Side-chain changes in a minibinder against a SnoaL-like protein

The target is a SnoaL-like domain-containing protein from Actinomycetes.

Target sequence: MNTHITSARDVPTRLFAAFDAGDIAAVDTLVSPDLVDHNLPPGAPSAIEGMKGMIAAMRDGFTNPHHEIVYQAETDDGWVVSQWVVTATHTGPWFGLPATGRDVTCSGIDLARVVDGRIVEVRHVEELLQLQMQMQLTG

Starting binder sequence: MKIVEVIEFPDKGIIVIIAQDEENPNQFKVLIIDKKDPKKDRTFYLQGDYDFIKEAIKKIVEEELKK

The two are predicted to dock like this:
């Protein structure tokens, strides 16, 4: 029950696992309520609520999501760079796109600052256009 | 693209992320991250051998972000 974070990289790694599991409650353990997301779309109510919403959207839109971390490095002062590839099956709605049944993949890079076992600040990029093209591609 | 190196410039508050194109090994995407001011973050696309690319990055960090 008691989980101890022993290095800064453990926090983003567990957050990716929470995305895979659809585990919104894990965000409250791994992320500061005052999270600053420097790549937050306009109109999101807060960075932490936006992150929880994304986990819920992924849970509703995809089956068997899995993040593979393909590169990770951390600084002495708690910054963690993570490059990841997610695979999943598109079985539900996704931002106006109906389910296609296709297996999809998306990649990205996260930069997270970890303080006292929680992410307090992030920057991130995802190859979302390439993901969208996979869901809209027709034969 | 796959990340091949992360370089820190701690005195300047800078993290550099270097990603190499998997099919074209002389092509790189370089992210220069300013820890204190995200508005100063920059992305460069550079071509050349890796040692040359790293020297170019050091000069960019020195000129754009103050010594």
């Amino acid at each position: 029950m008691n989980t101890h974070i022993t290095s800064a990289r453990d926090v983003p790694t567990r957050l990716f696992a929470a995305f895979d599991a659809g585990d919104i409650a894990a965000v409250d353990t791994l992320v500061s309520p005052d999270l600053v997301d420097h790549n937050l779309p306009p109109g999101a109510p807060s960075a932490i609520e936006g992150m929880k919403g994304m986990i819920a959207a992924m849970r509703d839109g995809f089956t068997n999501p899995h993040h593979e971390i393909v590169y990770q490095a951390e600084t002495d002062d708690g910054w963690v760079v993570s490059q990841w590839v997610v695979t999943a099956t598109h079985t539900g709605p996704w931002f106006g796109l109906p389910a296609t049944g296709r297996d999809v993949t998306c990649s990205g890079i996260d930069l997270a600052r970890v303080v006292d076992g929680r992410i307090v600040e992030v920057r991130h990029v995802e190859e979302l256009l390439q993901l969208q093209m996979q869901m809209q591609l027709t034969g | 693209m796959k990340i091949v190196e992360v370089i820190e410039f701690p005195d300047k508050g800078i993290i550099v992320i270097i990603a190499q194109d998997e099919e074209n090994p002389n092509q790189f995407k370089v992210l220069i991250i300013d820890k204190k001011d995200p508005k100063k973050d920059r992305t460069f696309y550079l071509q050349g051998d890796y040692d040359f690319i790293k020297e170019a990055i050091k000069k960019i960090v020195e000129e754009e972000l103050k010594k």

All structures and binding outcomes described here are predicted by computation, and none has been measured.

The first round changes I to W at position 15, in the second strand of the 67-residue binder, where isoleucine rests against target W79. The variant ranks far lower than the starting design, which remains the reference, meaning the best design so far and the basis for each new round. The model cannot place the variant reliably, perhaps because the bulky indole lacks room.

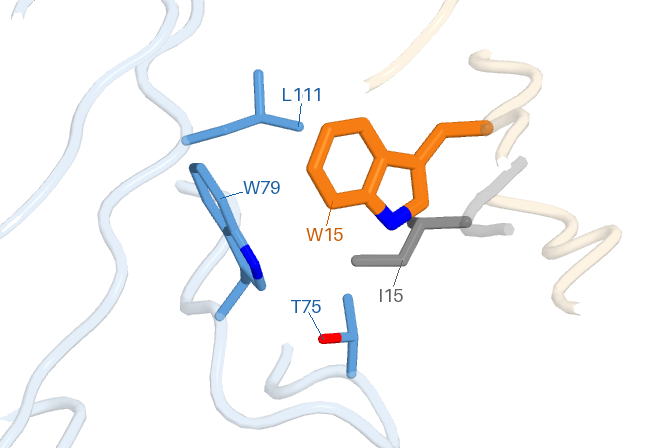
I to W at position 15 is shown near T75, W79 and L111, with the old side chain gray, the new one orange and target residues blue. Here and below, any dashes link polar atoms that lie close in one sampled model; the discussion ignores those that don't recur across predictions.

Round two changes I to M at position 3, in the first strand. This isoleucine lies against target Y71, Q83 and I109, and its backbone hydrogen-bonds to Q83. The modelled interface deteriorates sharply, leaving no dependable arrangement. Flexible methionine may fill this site less well than a branched side chain.

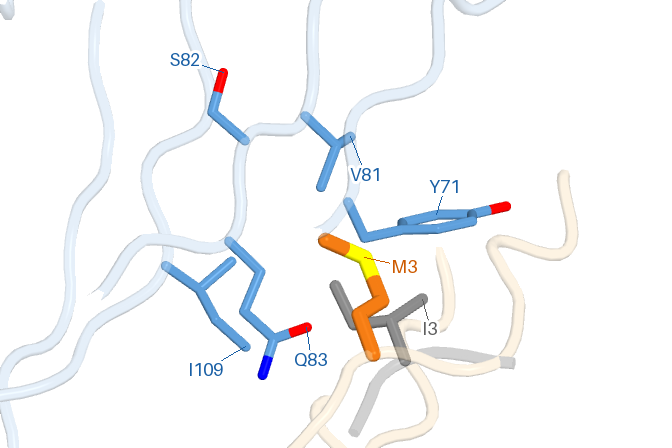
I to M at position 3 is shown with target Y71, Q83 and I109.

Round three changes I to M at position 15, the contact with target W79. By the model, the variant is much less likely to bind, and its placement is uncertain. Since both methionine and tryptophan fare poorly, isoleucine's shape seems to matter beyond its hydrophobicity.

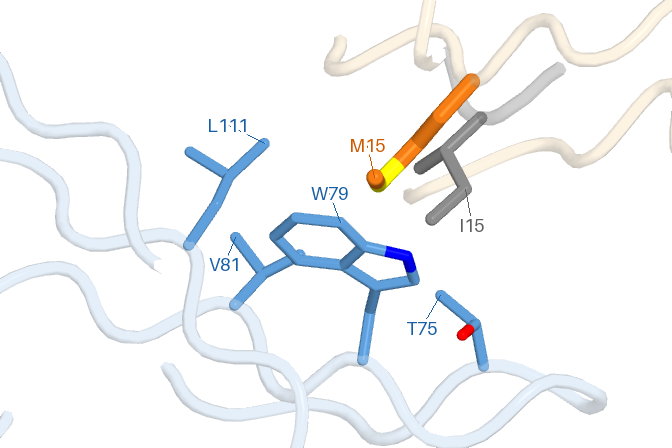
I to M at position 15 appears beside target W79, V81 and L111.

In round four, the change is I to L at position 17, a second-strand residue touching target V81. The modelled interface improves, and this design becomes the reference. Leucine keeps V81 and also reaches target I109, plausibly because branching farther from the backbone suits this hydrophobic patch. Elsewhere, binder K36 settles against target H38, while binder V6 loses target A73, and binder I33 and K35 lose their contacts with target R123.

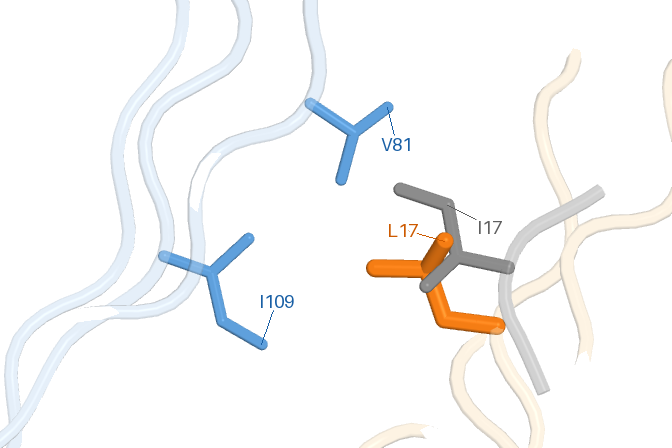
I to L at position 17 is drawn with target V81 and I109.

Round five combines V to I at position 6 with K to D at position 36. The first-strand valine touches target Y71, while the loop lysine lies against target H38 and forms a backbone hydrogen bond with it. The pair is predicted to destabilize the complex severely. No reliable structure emerges, so added bulk and reversed charge cannot be separated as causes.

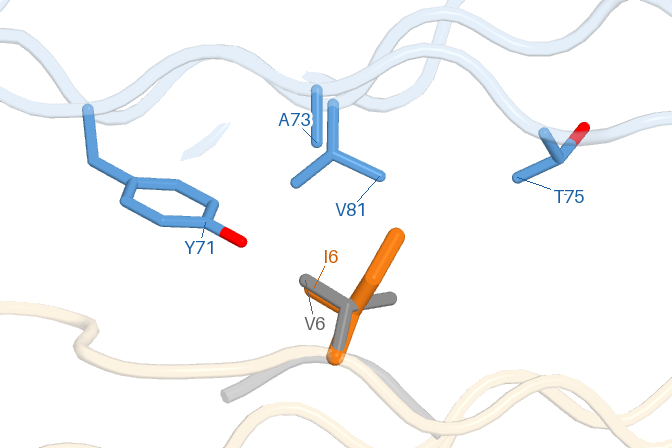
V to I at position 6 is shown near target Y71, A73 and V81.

Round six changes I to N at position 3, amid target Y71, Q83 and I109. The design ranks far below the reference and finds no convincing place on the target. A small polar amide is probably a poor partner for the aromatic ring and aliphatic surface here.

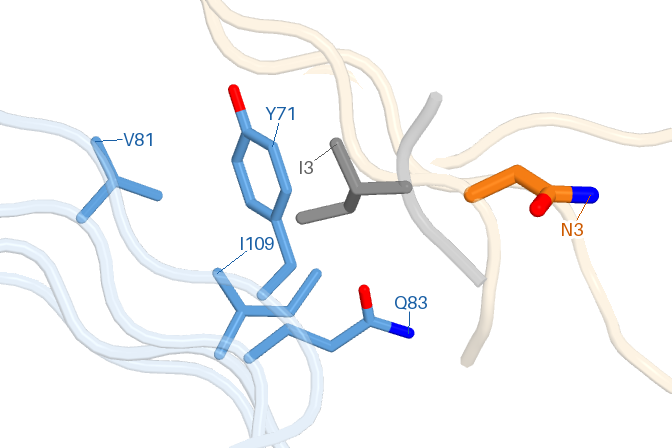
I to N at position 3 appears with target Y71, Q83 and I109.

Round seven pairs I to W at position 3, in that same site, with K to E at position 36, beside target H38. The modelled interface deteriorates greatly, and no contacts can be trusted. An oversized ring, an acidic group near target E121, or both could be responsible.

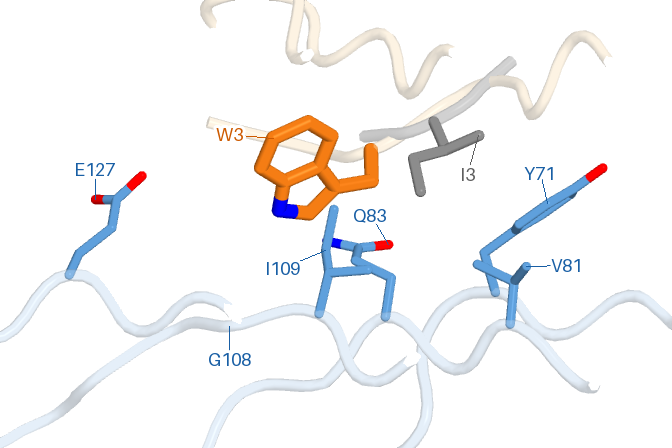
I to W at position 3 is drawn among target Y71, Q83 and I109.

Round eight alters the binder loop through K to N at position 36 and P to Q at position 38. The lysine contacts target H38, and the proline leans on target N39 and R123. Binding becomes much less likely, by the model, with no settled orientation. Losing proline may loosen the loop, but its contribution is not isolated.

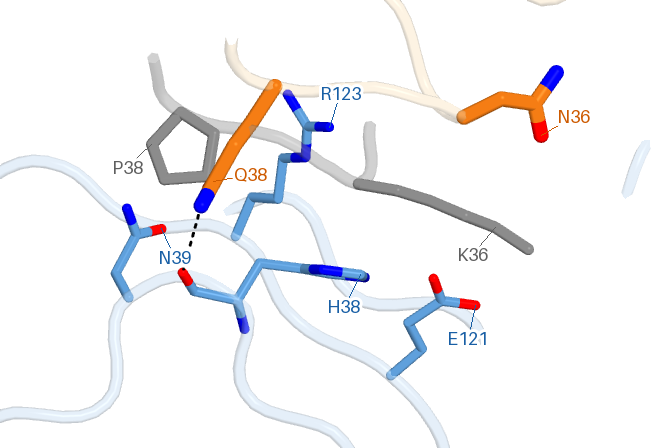
K to N at position 36 and P to Q at position 38 are shown with target H38, N39, E121 and R123.

Round nine applies I to M at position 3 again, now alongside binder L17, with the isoleucine still touching target Y71, Q83 and I109. The variant ranks far lower and cannot be placed with confidence. The apparent preference for isoleucine thus holds in both backgrounds.

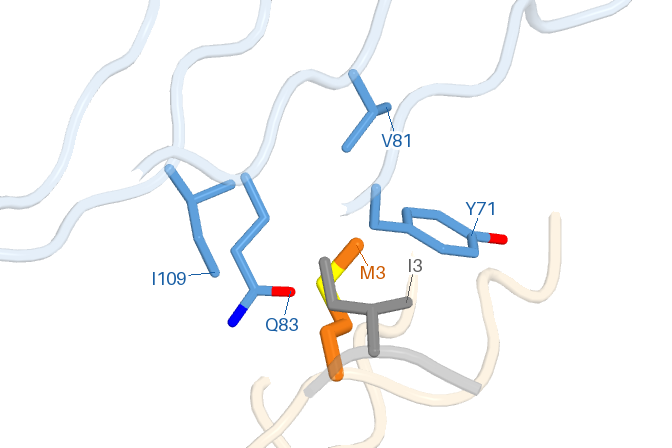
I to M at position 3 appears near target Y71, V81, Q83 and I109.

Round ten makes only K to N at position 36, the loop contact with target H38. This is predicted to destabilize the complex greatly, leaving its geometry unresolved. The change is therefore sufficient to explain round eight, and it suggests that length, positive charge or both matter here.

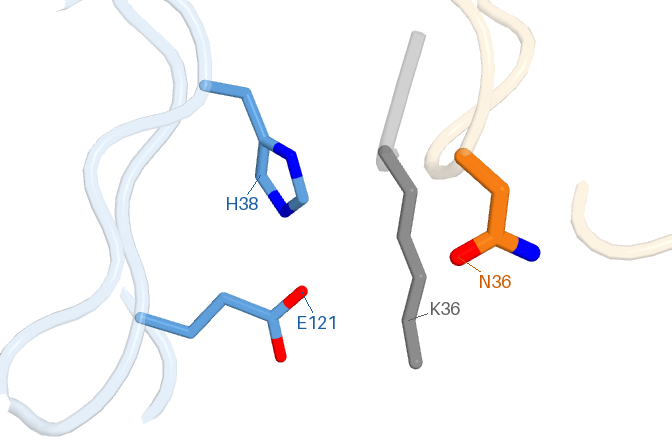
K to N at position 36 is drawn beside target H38 and E121.

Round eleven joins D to N at position 34 with K to I at position 36. The third-strand aspartate makes a backbone hydrogen bond to target R123, and the lysine meets target H38. The modelled interface deteriorates markedly. Binder N34 keeps the backbone bond, but I36 makes no lasting contact. Losing lysine is a plausible cause, although the other change may contribute.

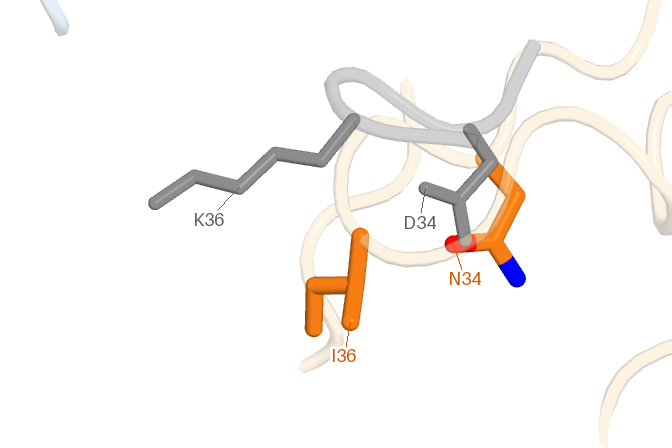
D to N at position 34 and K to I at position 36 are shown with the old binder laid onto the new pose and no target residue close enough to draw.

Round twelve makes K to R at position 2 and D to F at position 34. The first-strand lysine only grazes target V70 and Q83, while the aspartate's backbone bonds to target R123. The design ranks lower. Arginine gains a hydrogen bond to the backbone of V70 and phenylalanine preserves the bond to R123, so the contacts do not explain the decline.

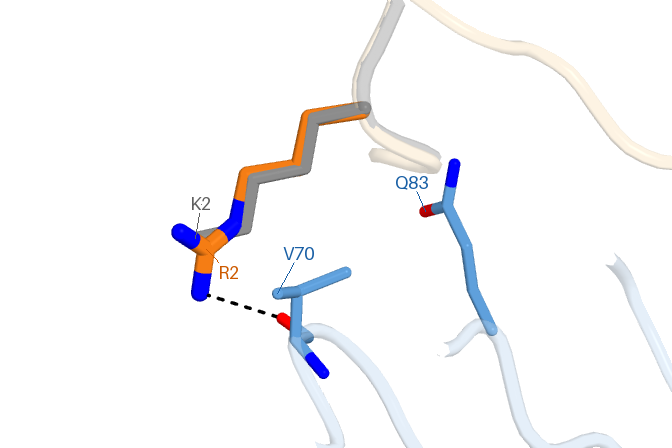
K to R at position 2 appears with target V70 and Q83.

Round thirteen changes A to L at position 19, a second-strand site with no consistent target contact. By the model, this variant is more likely to bind, and it becomes the reference, retaining L17. The new leucine brushes target Q83, I109 and E126. Binder K29 also gains a salt bridge to target E126, and binder I33 meets target V125, so the benefit may come partly from how the neighbouring strand sits.

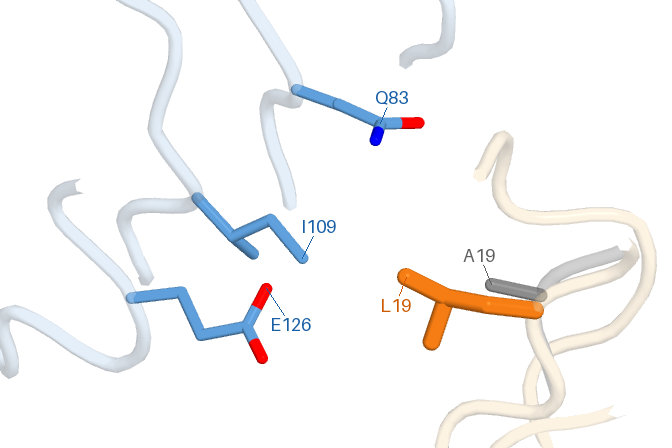
A to L at position 19 is shown near target Q83, I109 and E126.

Round fourteen combines I to L at position 3 with E to L at position 8. The isoleucine contacts target Y71, Q83 and I109. The first-strand glutamate touches target T75 and D76 and hydrogen-bonds to the D76 backbone, close to the negative charges of D76 and D77. The design ranks far lower, with no credible placement. Any relief of repulsion is apparently outweighed by altered packing, the lost hydrogen bond, or both.

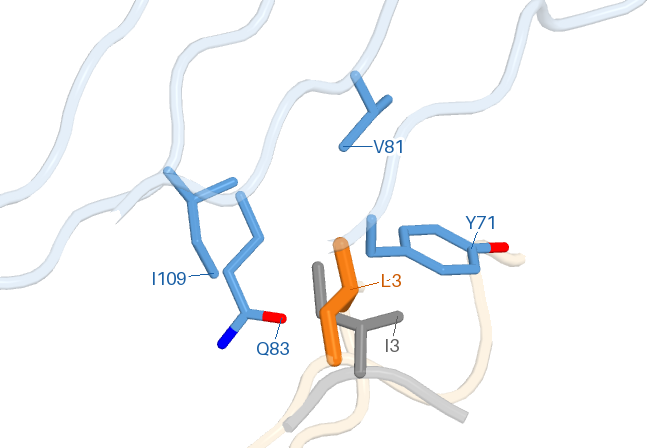
I to L at position 3 is drawn with target Y71, Q83 and I109.

Round fifteen makes L to N at position 19 and D to Q at position 34. The leucine lightly contacts target Q83, I109 and E126, and the aspartate bonds through its backbone to target R123. The modelled interface deteriorates. Asparagine hydrogen-bonds to Q83 and glutamine keeps the backbone bond, but binder K29 switches from target E126 to E127, and binder I33 loses target V125. Reversing those gains of round thirteen may explain the result, though neither change is isolated.

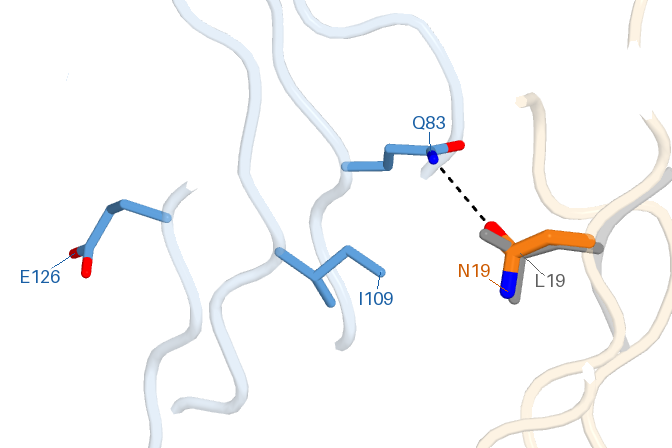
L to N at position 19 appears beside target Q83, I109 and E126.

Round sixteen changes K to R at both positions 2 and 36. In the reference, binder K2 hydrogen-bonds to the backbone of target V70, while binder K36 contacts target H38 and forms a salt bridge with target E121. The pair is predicted to stabilize the complex, and both arginines pass into the new reference. R2 lies against V70. R36 keeps the lysine's interactions and adds packing against E121, despite approaching the positive target R113. Arginine may help by offering more surface with the same charge, at either site or both.

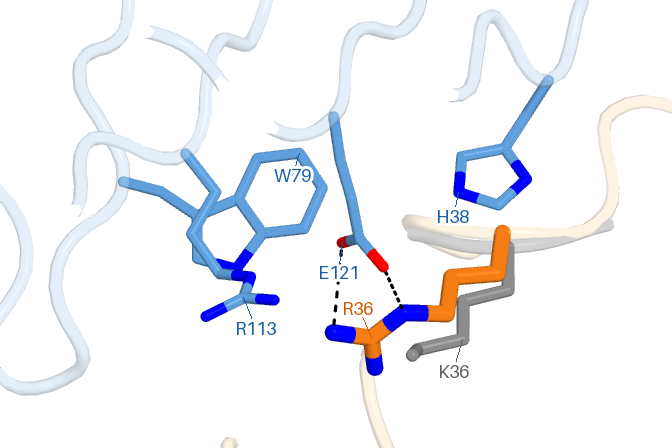
K to R at position 36 is shown with target H38, R113 and E121.

Round seventeen pairs I to V at position 33 with R to K at position 36. The third-strand isoleucine touches target L111 and V125, and the arginine engages target H38 and E121. The ranking is essentially unchanged, and the reference stands. Valine keeps only V125, while lysine retains the H38 contacts and the salt bridge, suggesting that either long, basic residue serves.

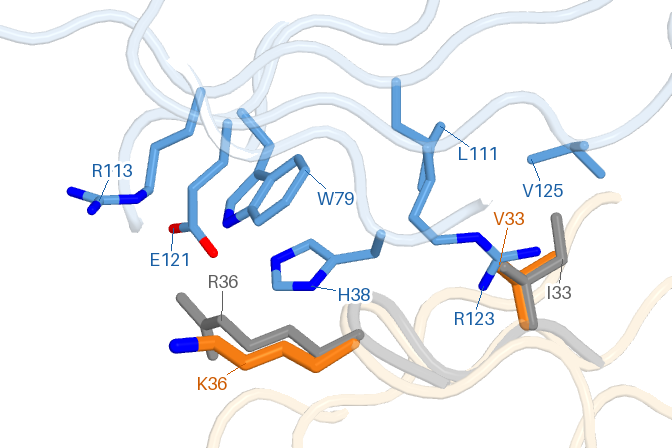
I to V at position 33 and R to K at position 36 are drawn with target H38, L111, E121 and V125.

Round eighteen changes D to Y at position 41, a loop residue that forms a salt bridge with target R123. The model finds this variant much less likely to bind. Tyrosine reaches target V125, but the salt bridge disappears, and binder K29, I33 and P38 lose target E126, V125 and R123, respectively. The charge pair probably helps seat this region, and the ring may also displace I33.

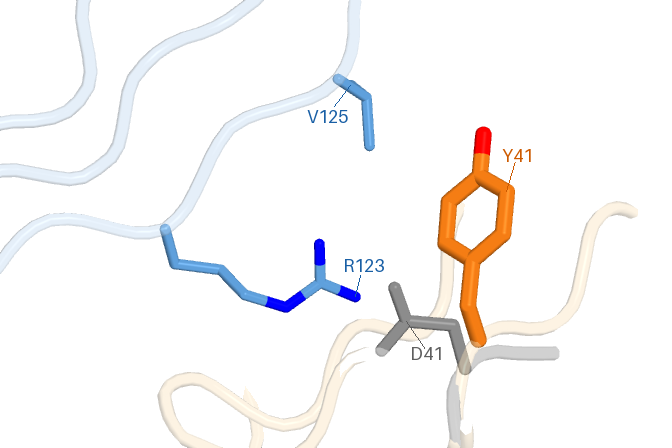
D to Y at position 41 appears near target R123 and V125.

Round nineteen makes only I to V at position 33, against target L111 and V125. The modelled interface holds roughly level, and the reference is kept. Valine again retains V125 and loses L111, so that contact appears dispensable. The similar result in round seventeen hints that round sixteen's gain owes more to position 2 than to position 36, although R2 is never introduced alone.

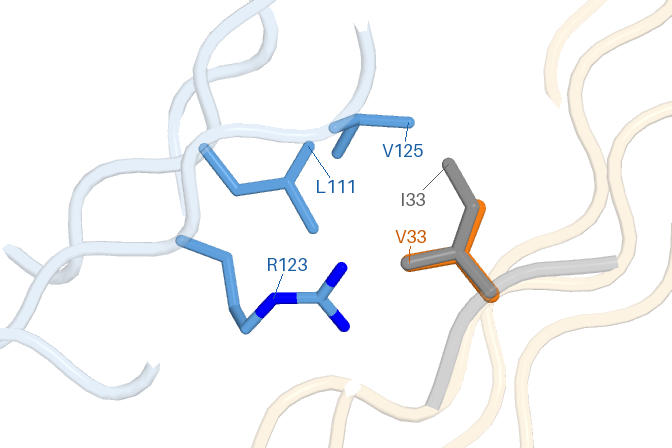
I to V at position 33 is shown with target L111, R123 and V125.

The best design overall is that of round sixteen, which carries K to R at position 2, I to L at position 17, A to L at position 19 and K to R at position 36. It ranks far higher than the starting design, and its interface is predicted with confidence.

Final binder sequence: MRIVEVIEFPDKGIIVLILQDEENPNQFKVLIIDKRDPKKDRTFYLQGDYDFIKEAIKKIVEEELKK

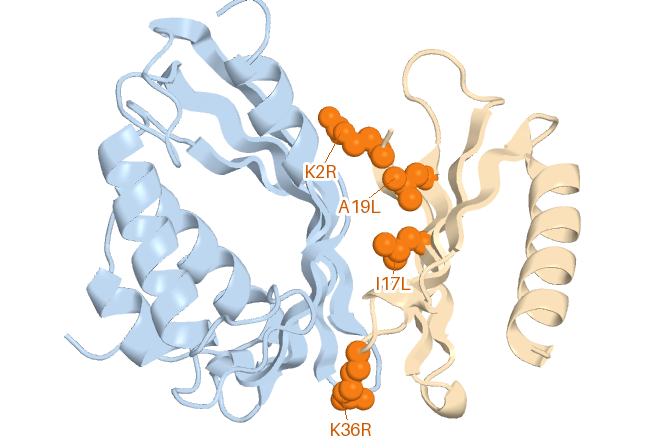
The final complex is shown with the target pale blue, the binder pale orange and the side chains that differ from the start as orange spheres.

The predictions favor a binder that lays closely fitted aliphatic side chains across the target's strands. They favor isoleucine at position 3, against target Y71, Q83 and I109, leucine at position 17, spanning target V81 and I109, and leucine at position 19. Isoleucine is also preferred at position 15, although it is tested only in the starting design and is not among the final contacts. Position 33 accepts isoleucine or valine against target V125.

Around this patch, the predictions favor complementary charges: lysine or arginine at position 36 for target H38 and E121, and aspartate at position 41 for target R123. Arginine at position 2 may add useful contact with target V70. Binder K29 and K35 pair with target E126 and D77, but their importance is untested. The changes to avoid are methionine or tryptophan at positions 3 and 15, asparagine at position 3, loss of the basic residue at position 36, and tyrosine at position 41. Binder V6, E8, D34 and P38 change only in combinations that rank lower, so keeping them is the cautious choice.